# A minibinder against a Psychrobacter DUF4878 domain-containing protein

Target, a DUF4878 domain-containing protein from Psychrobacter: MNHLKKLAAIALLTPLFVACSNAPSESTVEGLIEAQYEQANSMMDDAMANAGNDEMAKAMSGMMEGMMPKLEGVENINCDTTEGDNTYMCTADITQTIAGTSRTNKTNFKVYQVNDEWVLGN

Starting design, a 92-residue minibinder: SDELRRLLREAREIKRFIRRLLNSGSTSESVAEEAIEAVARFVRKYTRFVSADPDDDDDDDFFLFRELQRELVRLFLALIILKRKVKRRRRR

Predicted structure:
């Protein structure tokens, strides 16, 4: 079947990113992206807790909750060295659902280290 | 995406309008309703944009979506505060 041949070829052609000591792990990058979604979700949760229980408040809250993105996954994480120490230019395929629509975007971003903490940048 | 940047600018303009209403100390029910309608119109525009199939894969869209989501939260909070000011002034 063509699917089995394609899967085998992909596995053979995708060199594993050799752990060159300082690169952020895939789980680190995924966690930084997850934190972006959690930050927005936490802000909305706080807002909805303050909205009240009347019909207008419930309608407004329902509308806004539907607009909150849900992170579905982060795939194909690849980080390369760039200028300067402890800074990496990364790409990832980020899948999210907003208002019932699933979207996947290939995203470029910086990941850099400050006092042994990884930070997500633009 | 130019449309996402335009939506972000629009959200910030509505936020500034609502903040002026909150700082003015003079807030009527009709003015509060106008602010709610402006946000509702914006949410409808944003929903249409998000639901459209993106033809343009812009690397910056992830961060623009994050910033816009934060502005939506701020708009919603501003509306809640405005609504409470109007409610407190109503007679039972």
């Amino acid at each position: 079947m063509n699917h089995l041949k394609k899967l085998a070829a992909i596995a053979l052609l995708t060199p594993l990113f050799v752990a060159c000591s300082n690169a952020p792990s895939e789980s680190t990058v995924e966690g930084l992206i997850e934190a972006q979604y959690e930050q927005a979700n936490s802000m909305m949760d706080d807002a909805m807790a303050n909205a009240g229980n009347d019909e207008m408040a419930k309608a407004m809250s329902g509308m806004m909750e539907g607009m909150m993105p849900k992170l579905e996954g982060v795939e194909n994480i690849n980080c390369d060295t760039t200028e300067g120490d402890n800074t990496y230019m990364c790409t990832a395929d980020i899948t999210q659902t907003i208002a019932g629509t699933s979207r996947t975007n290939k995203t470029n971003f910086k990941v850099y280290q400050v006092n042994d903490e990884w930070v997500l940048g633009n | 995406s130019d449309e996402l940047r335009r939506l972000l600018r629009e959200a910030r303009e509505i936020k500034r309008f609502i903040r002026r209403l909150l700082n003015s100390g003079s807030t009527s029910e009709s003015v509060a309703e106008e602010a709610i309608e402006a946000v509702a119109r914006f949410v409808r525009k944003y929903t249409r944009f998000v639901s459209a199939d993106p033809d343009d894969d812009d690397d910056d869209d992830f961060f623009l979506f994050r910033e816009l989501q934060r502005e939506l939260v701020r708009l919603f909070l501003a509306l809640i505060i405005l609504k409470r000011k109007v409610k407190r002034r109503r007679r039972r």

The site has two parts. One is a helical surface rich in methionine, including target Met43, Met44, Met56, Met60, Met63, Met64 and Met67. The other is a set of strands running from target Ile94 through Lys110, with Leu120 to Asn122 alongside. The binder lays helices 2 and 3 against the methionines, while the loop between them and the start of helix 3 meet the strands.

All structures here are computed, and each effect on binding is a prediction drawn from the modelled interface, with nothing measured. Each mutant is compared with the reference, the best design up to that point.

## The connecting loop and helix 3

D61N gives a weaker predicted binder. Binder Asp61 has no steady partner, and Asn only grazes target Asn105. Nearby, the binder's hydrogen bonds to target Arg103 and Asn108 disappear, so removing the charge may unsettle the loop.

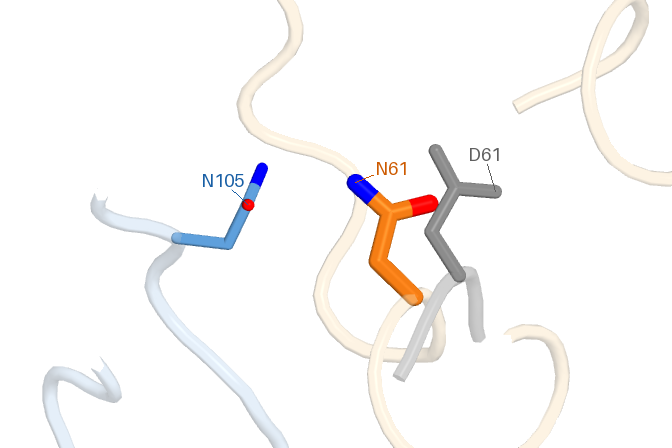
The D61N swap beside target Asn105, with the old side chain gray, the new one orange and target residues blue. Only one of the repeated predictions is pictured each time, with dashes for its possible hydrogen bonds; only those that persist from model to model count as bonds in the text.

The binder is next changed by L72Y, and predicted binding suffers. Binder Leu72 rests on target Met64. Tyr extends that packing to Met67 and Met68 and hydrogen-bonds to the target backbone, but binder Arg66 loses its bond to target Gln96. Accommodating the ring may cost more than its contacts repay.

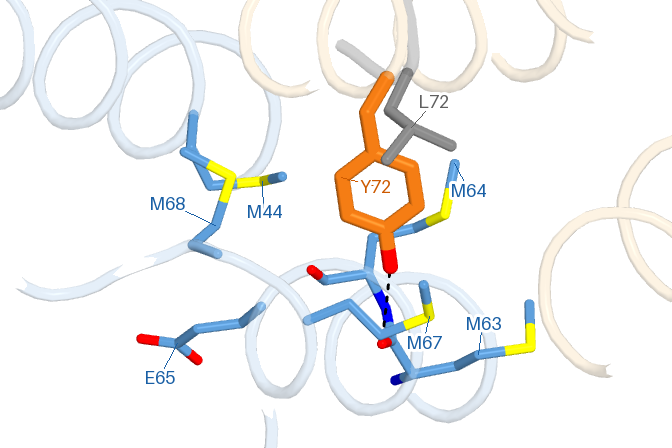
L72Y among target Met63, Met64, Met67 and Met68.

With Y46F, D59P and F63Y in place, the mutant is predicted to underperform the reference. Binder Phe46 stays on target Met67, and Pro59 stays on target Asn108 without the old hydrogen bond. Binder Tyr63 gives up target Leu120 while bonding to the backbone of Lys110 and Gly121. This mutant alone cannot assign the blame.

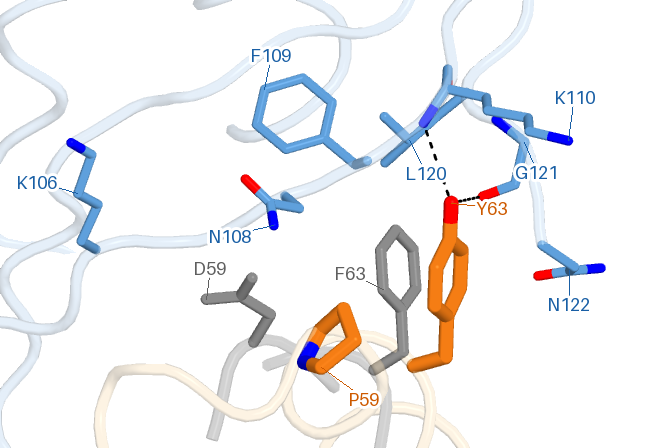
F63Y and D59P near target Asn108, Phe109, Lys110 and Gly121.

D59P alone improves predicted binding and becomes the reference. The hydrogen bond to target Asn108 goes while the packing remains, so contacts do not explain the gain. Proline may stiffen a very acidic loop in a useful shape. The previous loss therefore seems to involve Y46F, F63Y or both.

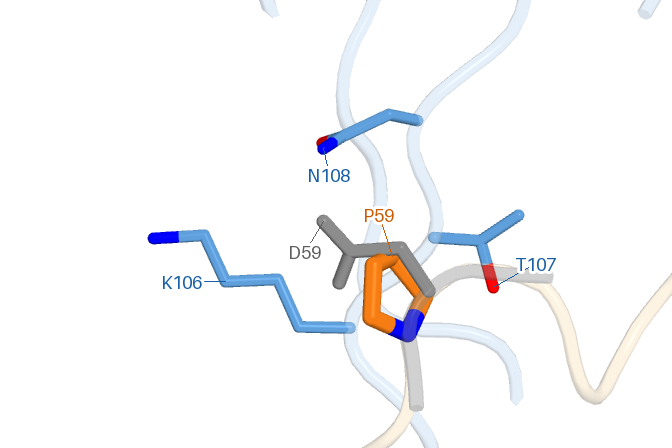
D59P beside target Lys106, Thr107 and Asn108.

Carrying Q69L, the binder is expected to fall far below the reference. Both Gln and Leu lie against target Pro69, and the contacts offer no explanation. The position may need a polar or unbranched side chain.

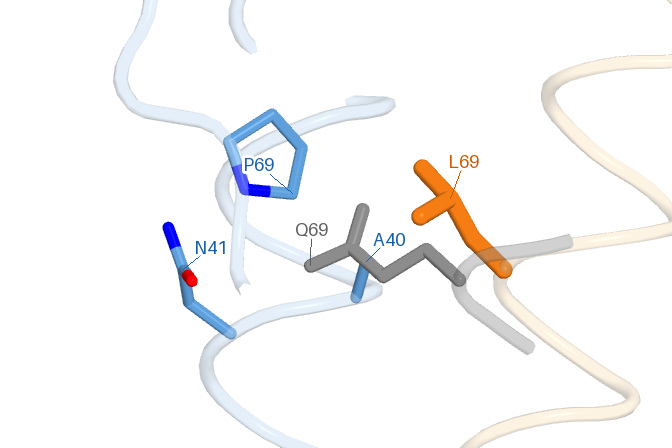
Q69L near target Ala40, Asn41 and Pro69.

## The strands and helix 2

D57E leaves predicted binding about the same. Binder Asp57 bonds to the backbone of target Lys106, whereas the longer Glu lies against Thr104 and Asn105 and bonds to the latter. It looks like an even trade, and Asp stays.

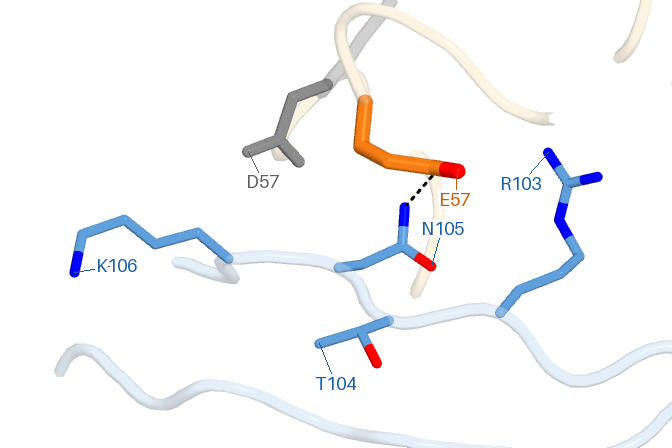
D57E along target Arg103 to Lys106.

The swap V50N impairs modelled binding. Like Val, binder Asn50 touches target Ile98, and it adds a bond to that residue's backbone, while binder Pro54 leaves target Arg103. An amide is probably a poorer partner than valine for the isoleucine's hydrocarbon.

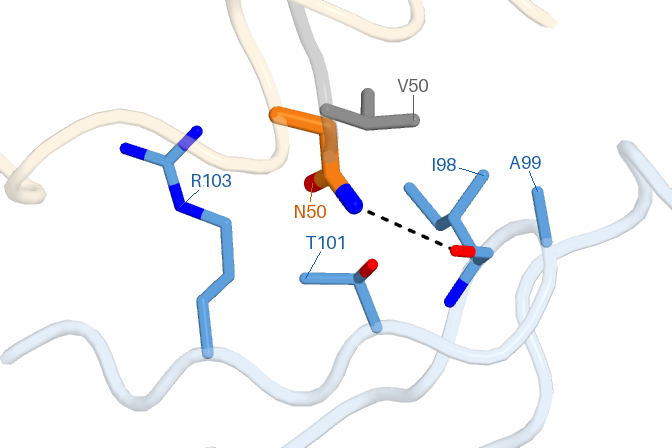
V50N beside target Ile98 and Arg103.

With A52V, F63R and F65I, the mutant trails the reference in the prediction. Binder Val52 keeps the backbone bond to target Arg103. Binder Arg63 retains only target Asn122, losing Phe109 and Gly121, and binder Ile65 abandons target Ile98 and Arg103 to brush Pro69 and Gln96. Losing both aromatic rings plausibly hurts, though no swap is isolated.

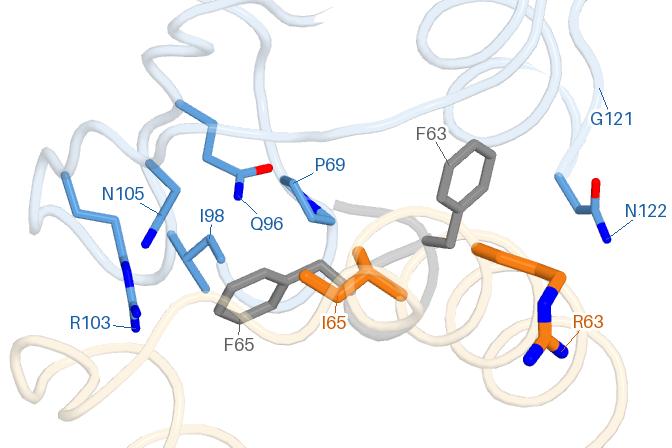
F63R and F65I near target Pro69, Gln96, Ile98 and Asn122.

V39F holds predicted binding steady. Binder Val39 hardly reaches target Met64, while Phe settles against both Met63 and Met64. The ring fits but brings no evident benefit, so Val remains.

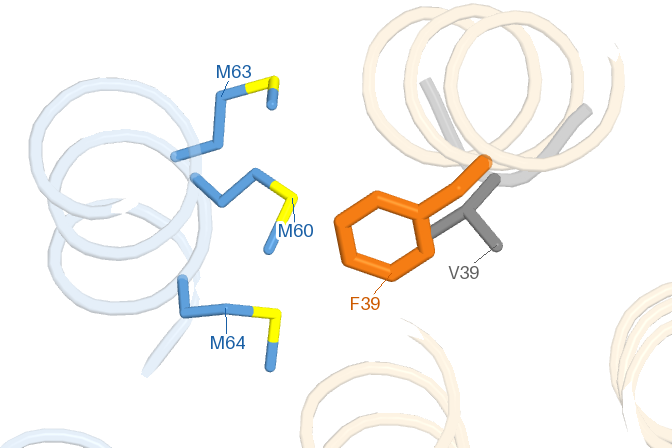
V39F facing target Met60, Met63 and Met64.

## The strand edge and the turns of helix 3

Together, D60M, F63D and V73I are expected to outbind the reference, and all three are carried forward. Binder Asp60 has no lasting contact, but Met there lies on target Thr107 and forms backbone-to-backbone hydrogen bonds with Lys106 and Asn108, much as an added strand would. Binder Asp63 stays against target Phe109 and bonds to the Lys110 backbone. Binder Ile73 keeps target Met43 and trades Met44 for Ala40. The backbone pairing is an attractive explanation, but the credit belongs to the set.

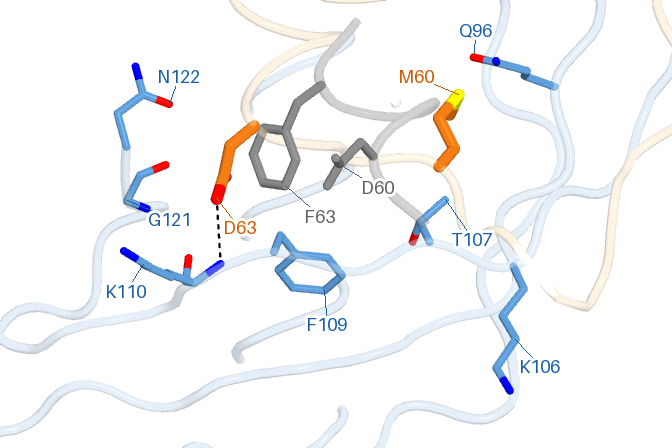
F63D and D60M along target Lys106, Thr107, Phe109 and Lys110.

A52L, D63R and Q69K make a worse predicted binder. Binder Leu52 gains a backbone bond to target Arg103, and binder Lys69 bonds to target Gln36 as binder Arg66 lets go of it. Binder Arg63 again touches only target Asn122, forfeiting Phe109 and Lys110. Arg63 is thus suspect, though it never appears alone.

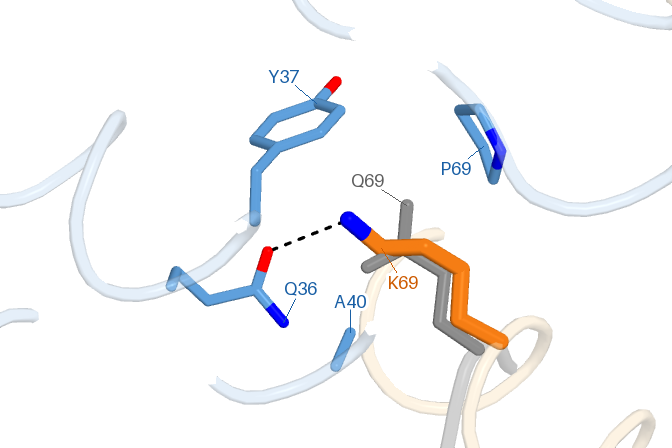
Q69K near target Gln36, Tyr37, Ala40 and Pro69.

The binder is then changed by F62L, and modelled binding weakens. Binder Phe62 sits among target Ile33, Tyr37, Ile94 and Phe109. Leu keeps the backbone bond to Asn108 but no longer reaches Tyr37, and binder Arg66 loses target Gln36, Leu120 and Gly121. The full ring seems necessary to fill this hydrophobic pocket.

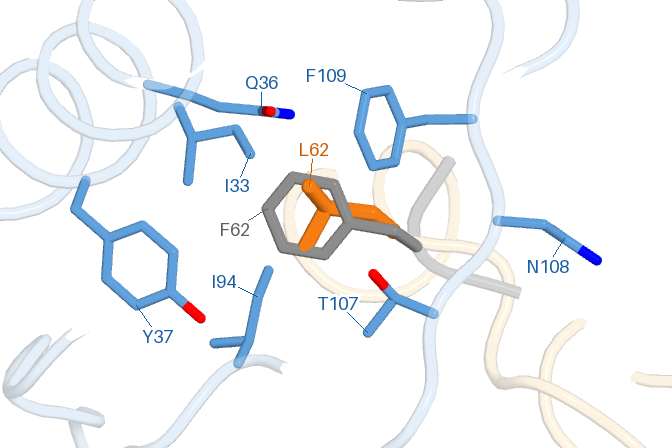
F62L among target Ile33, Tyr37, Ile94 and Phe109.

## The methionine surface and its borders

With V39T, Q69E and K83H in place, the mutant is predicted to underperform the reference badly. Binder Thr39 loses target Met63, while binder Glu69 bonds to target Gln36 and adds packing on Ala40 and Met68. Binder His83 replaces the salt bridge to target Asp54 with a hydrogen bond. The whole pose shifts, and binder Ile36 and Val43 come off the target's methionines, so no single swap can be blamed.

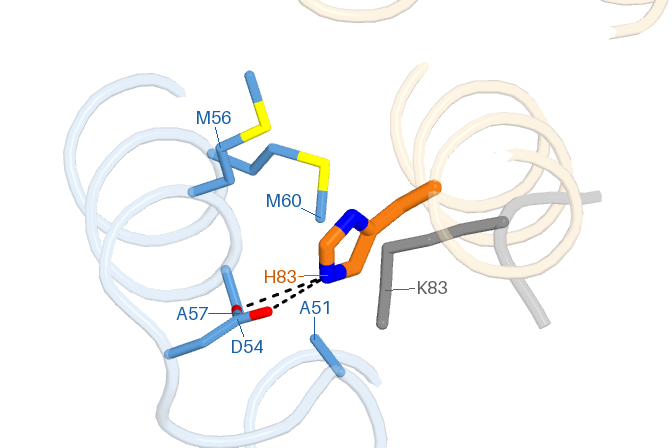
K83H near target Ala51, Asp54, Met56 and Met60.

L79W improves predicted binding and joins the reference. Binder Leu79 touches only target Met60, whereas Trp spreads across Met56, Ala57 and Met60. Helix 2 gains contacts too, with binder Val39 on target Met60 and Met64. Flexible methionines mould well around aromatic rings, which probably favors the broad indole here.

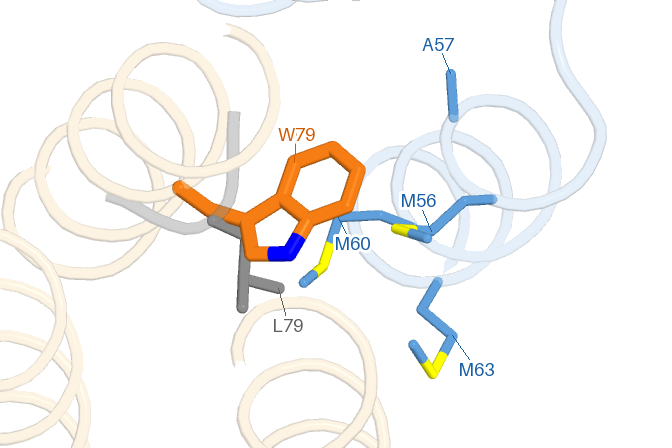
L79W against target Met56, Ala57 and Met60.

With Y46F alone, the binder is expected to track the reference closely, and Tyr stays. The ring remains on target Met67, and the lost hydrogen bond to its backbone appears dispensable. This points to F63Y in the earlier triple mutant, although the background has since changed.

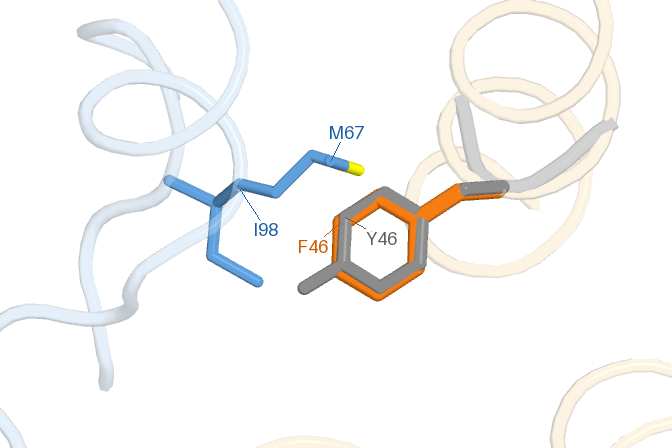
Y46F near target Met67 and Ile98.

R70Y brings no real change in predicted binding and is not kept. Binder Arg70 bonds to target Asn122, while Tyr instead bonds to Gln36 and Gln39 and lies against Gln36 and Met43. The two arrangements seem to be of similar worth.

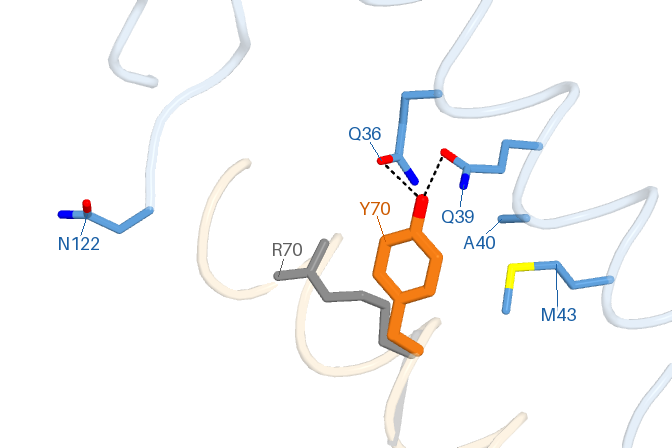
R70Y near target Gln36, Gln39, Met43 and Asn122.

## What the target wants

The best design carries D59P, D60M, F63D, V73I and L79W. It is predicted to bind far better than the starting design, with a confidently modelled interface.

Final design: SDELRRLLREAREIKRFIRRLLNSGSTSESVAEEAIEAVARFVRKYTRFVSADPDDDDPMDFDLFRELQRELIRLFLAWIILKRKVKRRRRR

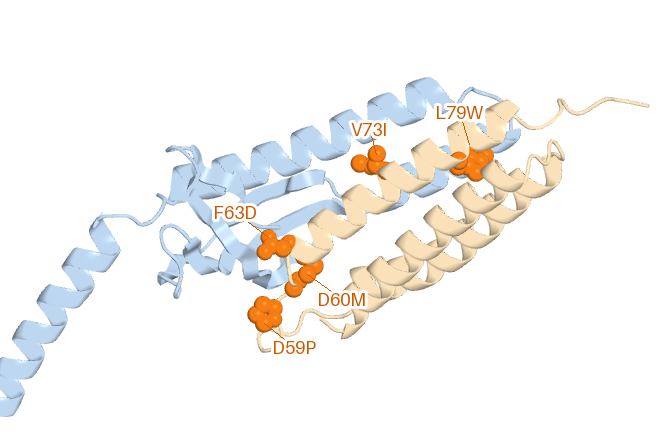
The final complex, with the target pale blue, the binder pale orange and side chains that differ from the start as orange spheres.

The predictions favor broad hydrophobic cover of the target's methionines. Binder Trp79 and Phe76 supply large rings, supported by Ile36, Val39, Val43, Leu72 and Ile73, with either Tyr or Phe at 46. At the edge, binder Lys83 pairs with target Asp54. Extra bulk is useful only in places, since Phe at 39 adds nothing and Tyr at 72 is disfavored.

Along the strands, the predictions favor binder Phe62 in its pocket, nonpolar Val50 against target Ile98, and Pro59 in the loop. Binder Met60 and Asp63, supported only as a set with Ile73, hydrogen-bond to the target's strand backbone. Binder positions 57 and 70 tolerate the alternatives tried.

They argue against shrinking binder Phe62, putting Asn at 50 or 61, and especially putting Leu in place of Gln69. Lys or Glu at 69 and Arg or Tyr at 63 also merit caution, though these appear only alongside other swaps. An added hydrogen bond is a poor guide by itself here, as several mutants gain one and still lose predicted binding.